Nanobody design against a Butyricicoccus DUF3877 family protein

Target, the DUF3877 family protein from Butyricicoccus: MNYEALTQNLIGMVKESQIKLGYTKTPIHLYFPAQAICHLLDTQASPAQLEQILADFSQSVRDVLGTLTISVKDEMFCITVPEKGVEYVHDNVETSGFLEEFIACMSKPERTIEDITAVFRKYSDQVVVQTPNSNTDEFDYLIYFADGKPDAYRYCIHDEMGQLIYHRFTQKEFETFGF

Starting nanobody, numbered sequentially along the chain: EVQLVESGGGLVQAGDSLRLSCTASGRISSDRADAWFRQAPGKEREFVSVIFWEYGFTDYADSVRGRFSISADSAKNTVYLQMNSLKPEDTAVYYCAVMDLLGGSFSIGLKDDFHWGQGTQVTVSS

Predicted complex (target, then binder):
């Protein structure tokens, strides 16, 4: 099973949360639909089977992230990263500065998609901006760096009358979407 | 623009119950999380409870687990926080917040992923 893909996803989510909220030593709650976990791990499993798989995964990352807490209802999992893992990510995971600038831009009350795109273009001339072919209700723009530099995330942006909200996904995670 | 209006706060005695409501107006995805946060004087805003509408998943801060219950009414675009067995340490301004999910993995952010309400005061006297 691809524990590395899930590990990198967890680390990326913790770092993003730290940039958005500021660093604290408190545990961070991360939420996963069961199908997203299955795809990251390259496996097919029921929610009950995933609980055991995630217990085994937690042991594999314990020295770096600490003991993960796992909870589930129906097909939604919560993985809680303890203080050890939160501190590890803060102390050892560096960024290019792009994510910080992107988040700062998203926080502005009157930013536009052009403002957001300009932030991407400050960091690369390999920026892709697309609209989804089949489902505009989910998000309005997909933005990413074609060569994966400075990061390989796919940025999904929803624009509701000038109010922008975003989610970013690893490329592997994004491959589960039918866009 | 999305607007969130909280109601139901007030002054109560320890042991009492209150029910907070948060009604959203404007366009919000049906694939969303609604959350309650609270901020006591001199403290950071802290997570209280979350509901993930599409999944029926609920979660709670340890300090309120077993006493508070979150629920939603999609027909009214409204989320409720039922607060039972209130304690003086529950005194805070309570904020509702809404985050669009998009069906992927995510974290609960406090700034950029949420639309915030203005807050409603809850005061629990001993």
């Amino acid at each position: 099973m691809n524990y590395e893909a899930l590990t990198q996803n967890l680390i990326g989510m913790v770092k993003e949360s730290q940039i958005k909220l500021g660093y604290t030593k408190t545990p961070i709650h991360l939420y996963f639909p069961a199908q997203a976990i299955c795809h990251l791990l390259d496996t097919q499993a029921s929610p009950a089977q995933l609980e055991q798989i995630l217990a085994d995964f937690s042991q594999s990352v314990r020295d770096v992230l600490g003991t993960l807490t796992i909870s589930v209802k129906d097909e939604m999992f919560c993985i809680t990263v303890p203080e050890k893992g939160v501190e590890y990510v803060h102390d050892n995971v560096e960024t290019s500065g792009f994510l910080e600038e992107f988040i700062a831009c998203m926080s502005k009350p009157e930013r536009t998609i052009e403002d957001i795109t300009a932030v991407f273009r400050k960091y690369s001339d390999q920026v892709v901006v697309q609209t989804p072919n089949s489902n505009t209700d989910e998000f309005d723009y997909l933005i990413y760096f074609a060569d994966g530099k400075p990061d390989a995330y796919r940025y999904c942006i929803h624009d509701e009358m000038g109010q922008l909200i975003y989610h970013r996904f690893t490329q592997k995670e994004f491959e589960t979407f039918g866009f | 623009e999305v607007q969130l209006v909280e109601s139901g706060g007030g002054l109560v005695q320890a042991g009492d119950s209150l029910r907070l409501s948060c009604t959203a107006s404007g366009r919000i995805s049906s694939d969303r999380a609604d959350a309650w946060f609270r901020q006591a004087p001199g403290k950071e805003r802290e997570f209280v409870s979350v509901i993930f509408w599409e999944y029926g998943f609920t979660d709670y801060a340890d300090s309120v687990r077993g006493r508070f219950s979150i629920s939603a009414d999609s027909a009214k675009n409204t989320v409720y926080l039922q607060m039972n067995s209130l304690k003086p340490e529950d005194t805070a301004v309570y904020y509702c917040a809404v985050m669009d999910l998009l069906g992927g993995s995510f974290s609960i952010g406090l700034k950029d992923d949420f639309h915030w309400g203005q807050g409603t005061q809850v005061t629990v006297s001993s």

Every structure and binding outcome here comes from computation, with nothing measured in the laboratory.

Trial 1 makes S107D in the nanobody's CDR3, and predicted binding is essentially unchanged. The model cannot place the nanobody reliably with either serine or aspartate, so there are no contacts to interpret. The starting design remains the baseline, the best design so far, on which each trial builds.

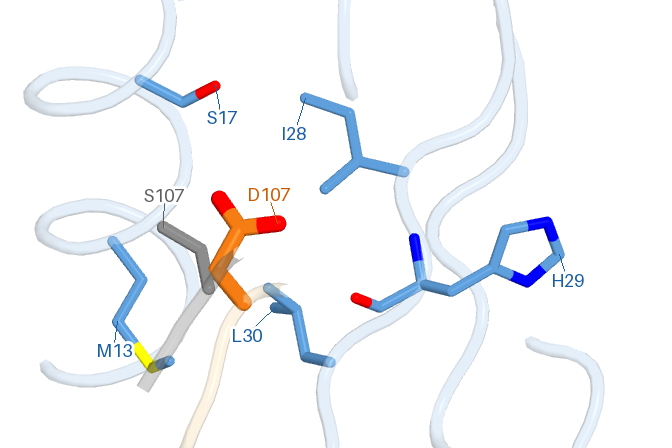
S107D near target M13, S17 and H29, with the old side chain in gray, the new one in orange and target residues in blue. Throughout, dashed lines are the polar contacts of just the one model drawn; only those that persist from model to model count as bonds in the text.

Trial 2 tries K111I in CDR3, and the modelled interaction stays about level. A pose does emerge, with I111 against target M13 and S17 and its backbone hydrogen bonded to target K20. These contacts bring no clear advantage, and the mutation is dropped.

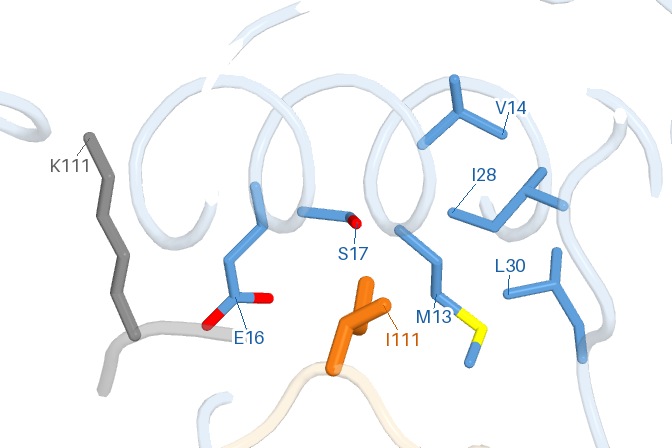
K111I near target M13, E16 and S17, with the old binder laid onto the new pose.

Trial 3 combines L102Y and S105G in CDR3, for a large predicted gain. Where the baseline has no reliable pose, Y102 now rests against target E138, H167, F169 and F177 and hydrogen bonds to the E138 backbone. G105 grazes target M13, Y31, F32 and E173. Tyrosine plausibly suits this aromatic patch by offering both a ring and a polar tip, while glycine may let the loop lie close to the surface. The trial cannot divide the credit, and both mutations enter the baseline.

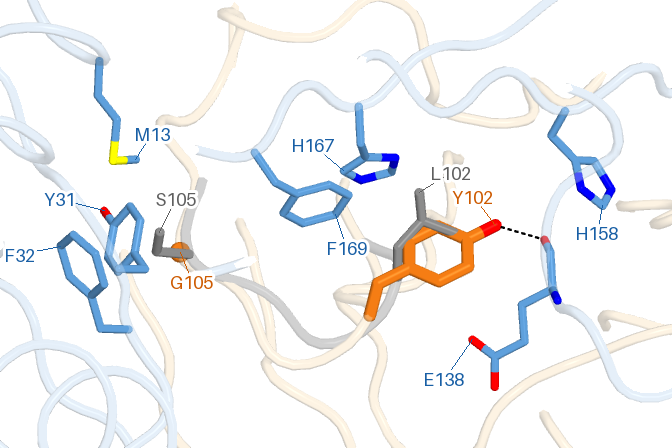
L102Y and S105G with target Y31, E138, H167 and F169.

Trial 4 pairs F57R in CDR2 with L101P in CDR3, and the design is predicted to bind far more weakly. No dependable pose remains. In the baseline, F57 lies on target Y31, V72, K73, M76 and C78, while L101 only brushes target P33 and M76. Arginine seems a poor match for that largely nonpolar patch, and proline could distort CDR3, so either may be responsible. Neither is kept.

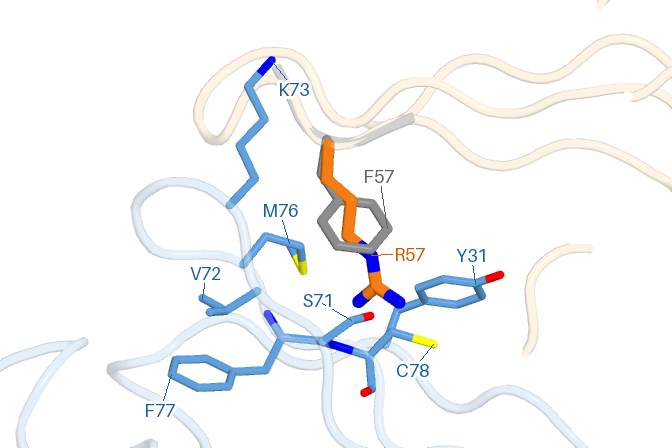
F57R near target Y31, V72, K73 and M76, with the variant laid onto the earlier design's pose.

Trial 5 tests Y102Q, and the modelled interaction gets weaker. Glutamine still reaches target F169 and F177, but loses the tyrosine's packing against target E138 and H167 and its hydrogen bond to the E138 backbone. This suggests that the ring and the reach of its hydroxyl matter here. Y102 stays.

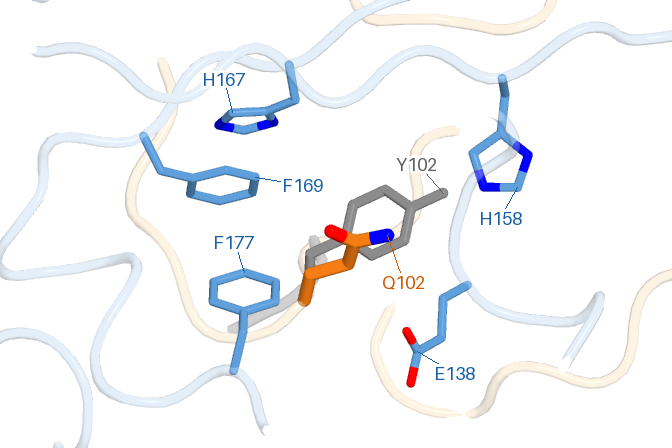
Y102Q among target E138, H158, H167, F169 and F177.

In trial 6, I108L in CDR3 leaves predicted binding much as it was. Both isomers lean on target Y31, although the nanobody's F57 loses touch with target C78. The position appears to accept either branched hydrophobic shape, and the baseline keeps I108.

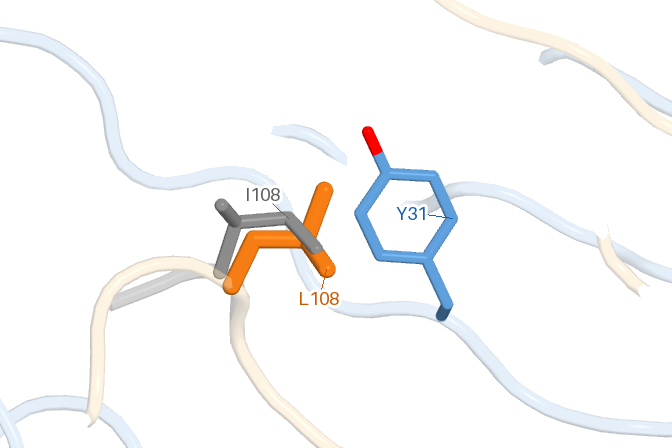
I108L beside target Y31.

Trial 7 introduces F57H in CDR2 with F106M and D112Q in CDR3, giving a large predicted loss. The nanobody no longer settles into a reliable pose. Histidine puts a smaller, more polar ring on the patch that F57 covers. Methionine replaces F106, which packs against target Y31 and pairs with it backbone to backbone. D112 has only glancing contact with target K20 and I165. Losing the phenylalanines is a plausible cause, but no mutation is isolated, and all are discarded.

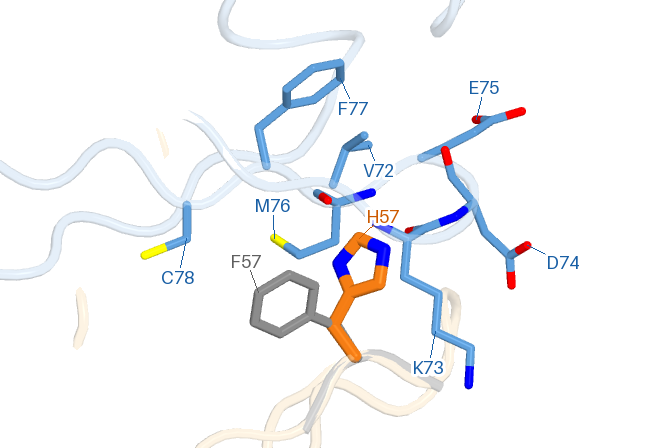
F57H near target V72, K73, M76 and C78, with the variant laid onto the earlier design's pose.

With G105D in trial 8, the modelled interaction gets much weaker. The pose becomes uncertain after this mutation alone. G105 sits beside target M13, Y31, F32 and E173, where a side chain may not fit and a negative charge could be repelled by E173. Glycine is retained.

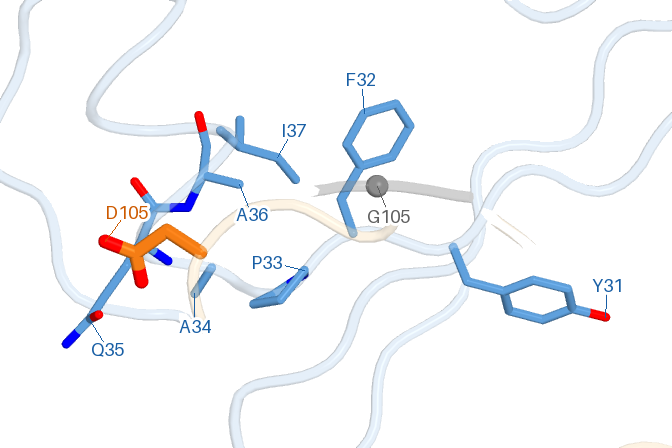
G105D near target Y31, F32, P33 and Q35, with the variant laid onto the earlier design's pose.

Trial 9 makes F52Y in CDR2 with L101E and F114W in CDR3, and predicted binding falls sharply. Again the model finds no trustworthy placement. F52 normally packs against target Y31 and M76, L101 skims target P33 and M76, and F114 skims target Q163 and I165. An added hydroxyl, a charge beside nonpolar residues or a bulkier ring could each interfere. The baseline stands.

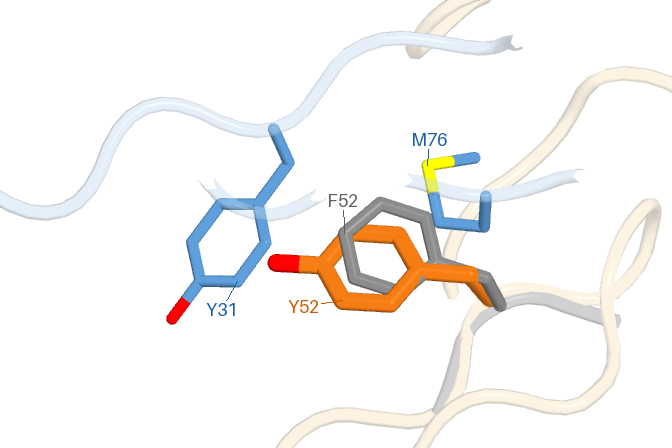
F52Y beside target Y31 and M76, with the variant laid onto the earlier design's pose.

Trial 10 combines G56D in CDR2 with D113V in CDR3, and the result is a predicted loss. The backbone hydrogen bond from G56 to target K73 disappears, and D56 sits near the like charge of target D74. V113 gives up the aspartate's contact with target H167. Elsewhere, the nanobody's K111 and F114 gain packing while its F57, M99 and H115 lose some. Repulsion at position 56 is a reasonable but unproven explanation. Both mutations are dropped.

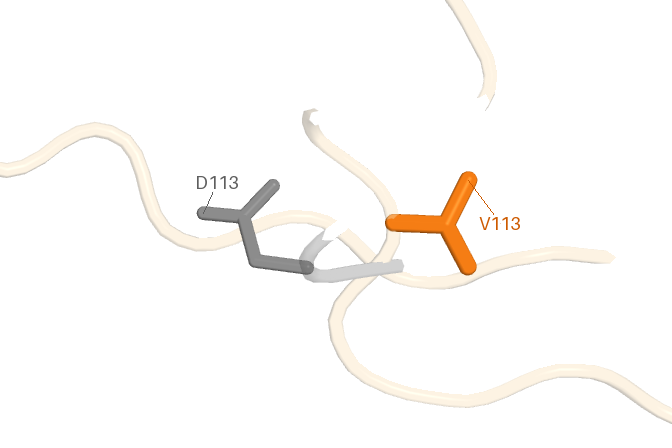
D113V, with the old binder laid onto the new pose and no target residue close enough to draw.

Trial 11 changes CDR3 with F114Y, and the modelled interaction gets stronger. The contacts do not explain why. F114 grazes target Q163 and I165, Y114 grazes only I165, and the nanobody's D100 comes near the like charge of target E138. Y114 joins the baseline.

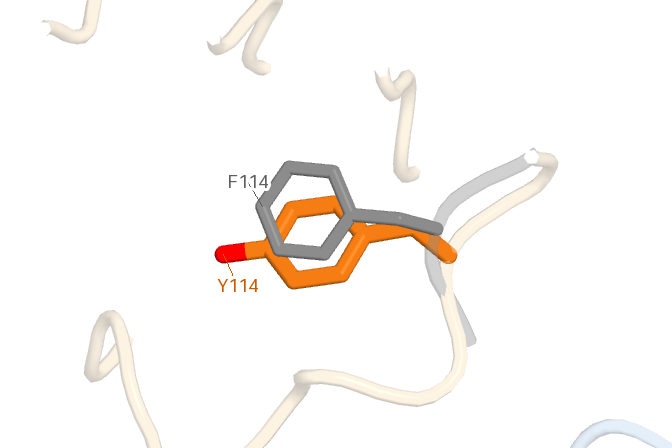
F114Y, with no target residue close enough to draw.

Trial 12 makes F106Y, G109D and D113F in CDR3, and the design is predicted to bind more tightly. Y106 keeps the backbone pairing with target Y31 while its packing moves from Y31 to target H167. D109 lies against target K20 and L21, whereas glycine only brushed L21. F113 has no lasting contact and forfeits the salt bridge that D113 makes with target K20 in the current baseline. The nanobody's K111 gains a hydrogen bond to the K20 backbone and its Y114 settles onto target I165, while its Y102 loses packing on target H167 and F169. The loop seems to redistribute its contacts, with no single mutation clearly responsible. All three are carried forward.

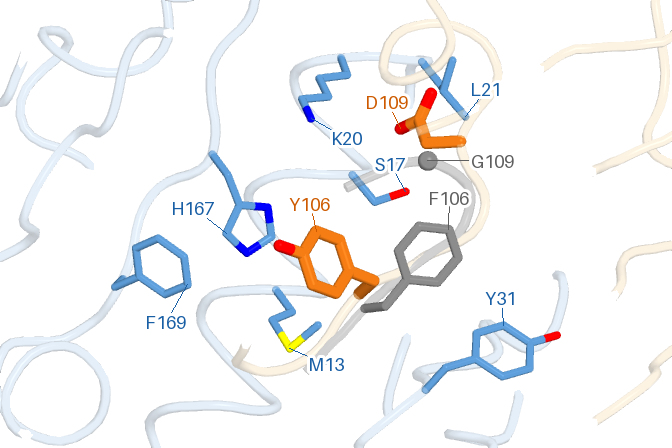
F106Y and G109D with target K20, L21, Y31, H167 and F169.

Trial 13 pairs F57L with G105Y, producing a large predicted loss. The pose shifts. L57 holds target Y31 and M76 but loses V72, K73 and C78, and Y105 rests on target Q35, away from the glycine's neighbors. Although the nanobody's Y102 regains target H167, its Y106 loses both H167 and the backbone pairing with target Y31, and its K111 loses the bond to target K20. Crowding at 105 would fit the G105D result, though the smaller leucine may also contribute. Neither mutation is kept.

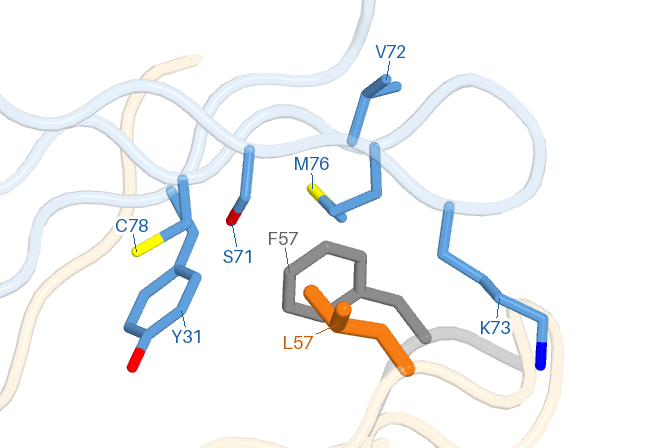
F57L with target Y31, V72, K73, M76 and C78.

Trial 14 tests F57Y, with no clear change in predicted binding. Tyrosine preserves all of the phenylalanine's packing and adds a hydrogen bond to target S71. The ring appears to do the work, with the hydroxyl perhaps merely trading water for serine as a partner. F57 stays.

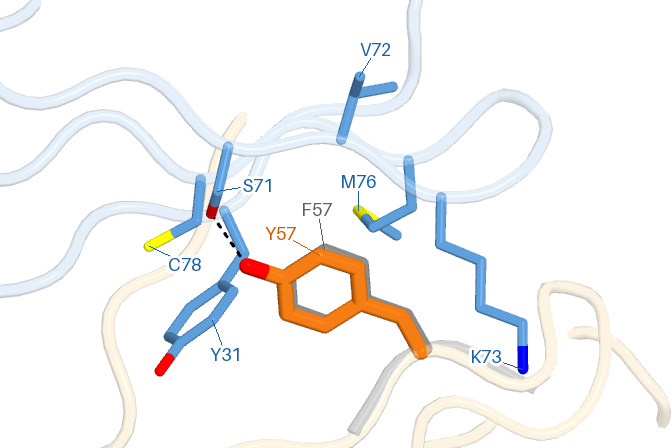
F57Y with target Y31, S71, V72, K73, M76 and C78.

Trial 15 makes L110H in CDR3 and yields a predicted gain. Neither side chain touches the target consistently. Elsewhere, the nanobody's D59 gains a hydrogen bond to target H29 and its Y102 bonds to the target E138 backbone, while its Y55 loses contact with target P33. The effect may be indirect, through the shape of the loop. H110 is kept.

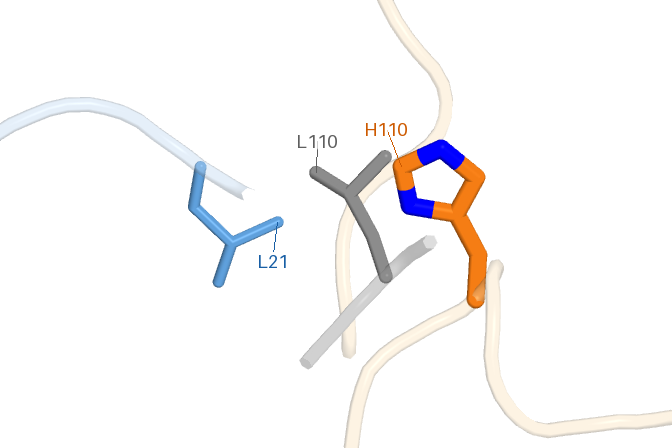
L110H near target L21.

The best design overall carries L102Y, S105G, F106Y, G109D, L110H, D113F and F114Y. It has a confidently modelled interface and is predicted to bind far more tightly than the start.

Final nanobody: EVQLVESGGGLVQAGDSLRLSCTASGRISSDRADAWFRQAPGKEREFVSVIFWEYGFTDYADSVRGRFSISADSAKNTVYLQMNSLKPEDTAVYYCAVMDLYGGGYSIDHKDFYHWGQGTQVTVSS

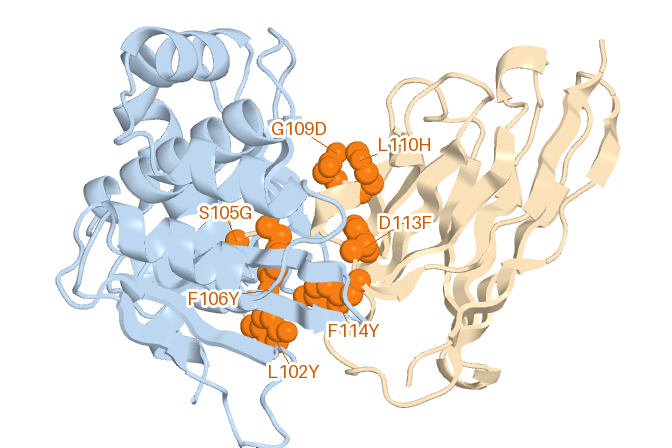
The final complex, with the target in pale blue, the binder in pale orange and side chains that differ from the start as orange spheres.

For this target, the predictions favor aromatic side chains on two patches. In CDR2, F52 and F57 cover the strand surface around target Y31 and M76, with tyrosine serving about equally well at 57 and D59 hydrogen bonding to target H29 and Y31. In CDR3, Y102 lies among target E138, F139, F169 and F177, Y106 pairs with the target Y31 backbone and rests on H167 and F169, and Y114 covers target H158, I165 and H167. Between the patches, the models prefer glycine at nanobody position 105 and accept isoleucine or leucine at 108. Polar contacts complete the interface, with the nanobody's K111 and D112 engaging target K20 and its H115 bonding to target E160. Histidine at 110 is also favored, despite making no steady contact.

The clearest mutations to avoid, on these predictions, are G105D and Y102Q. Tyrosine at 105, aspartate at 56, and arginine, histidine or leucine at 57 also look risky, though each appears only alongside other mutations.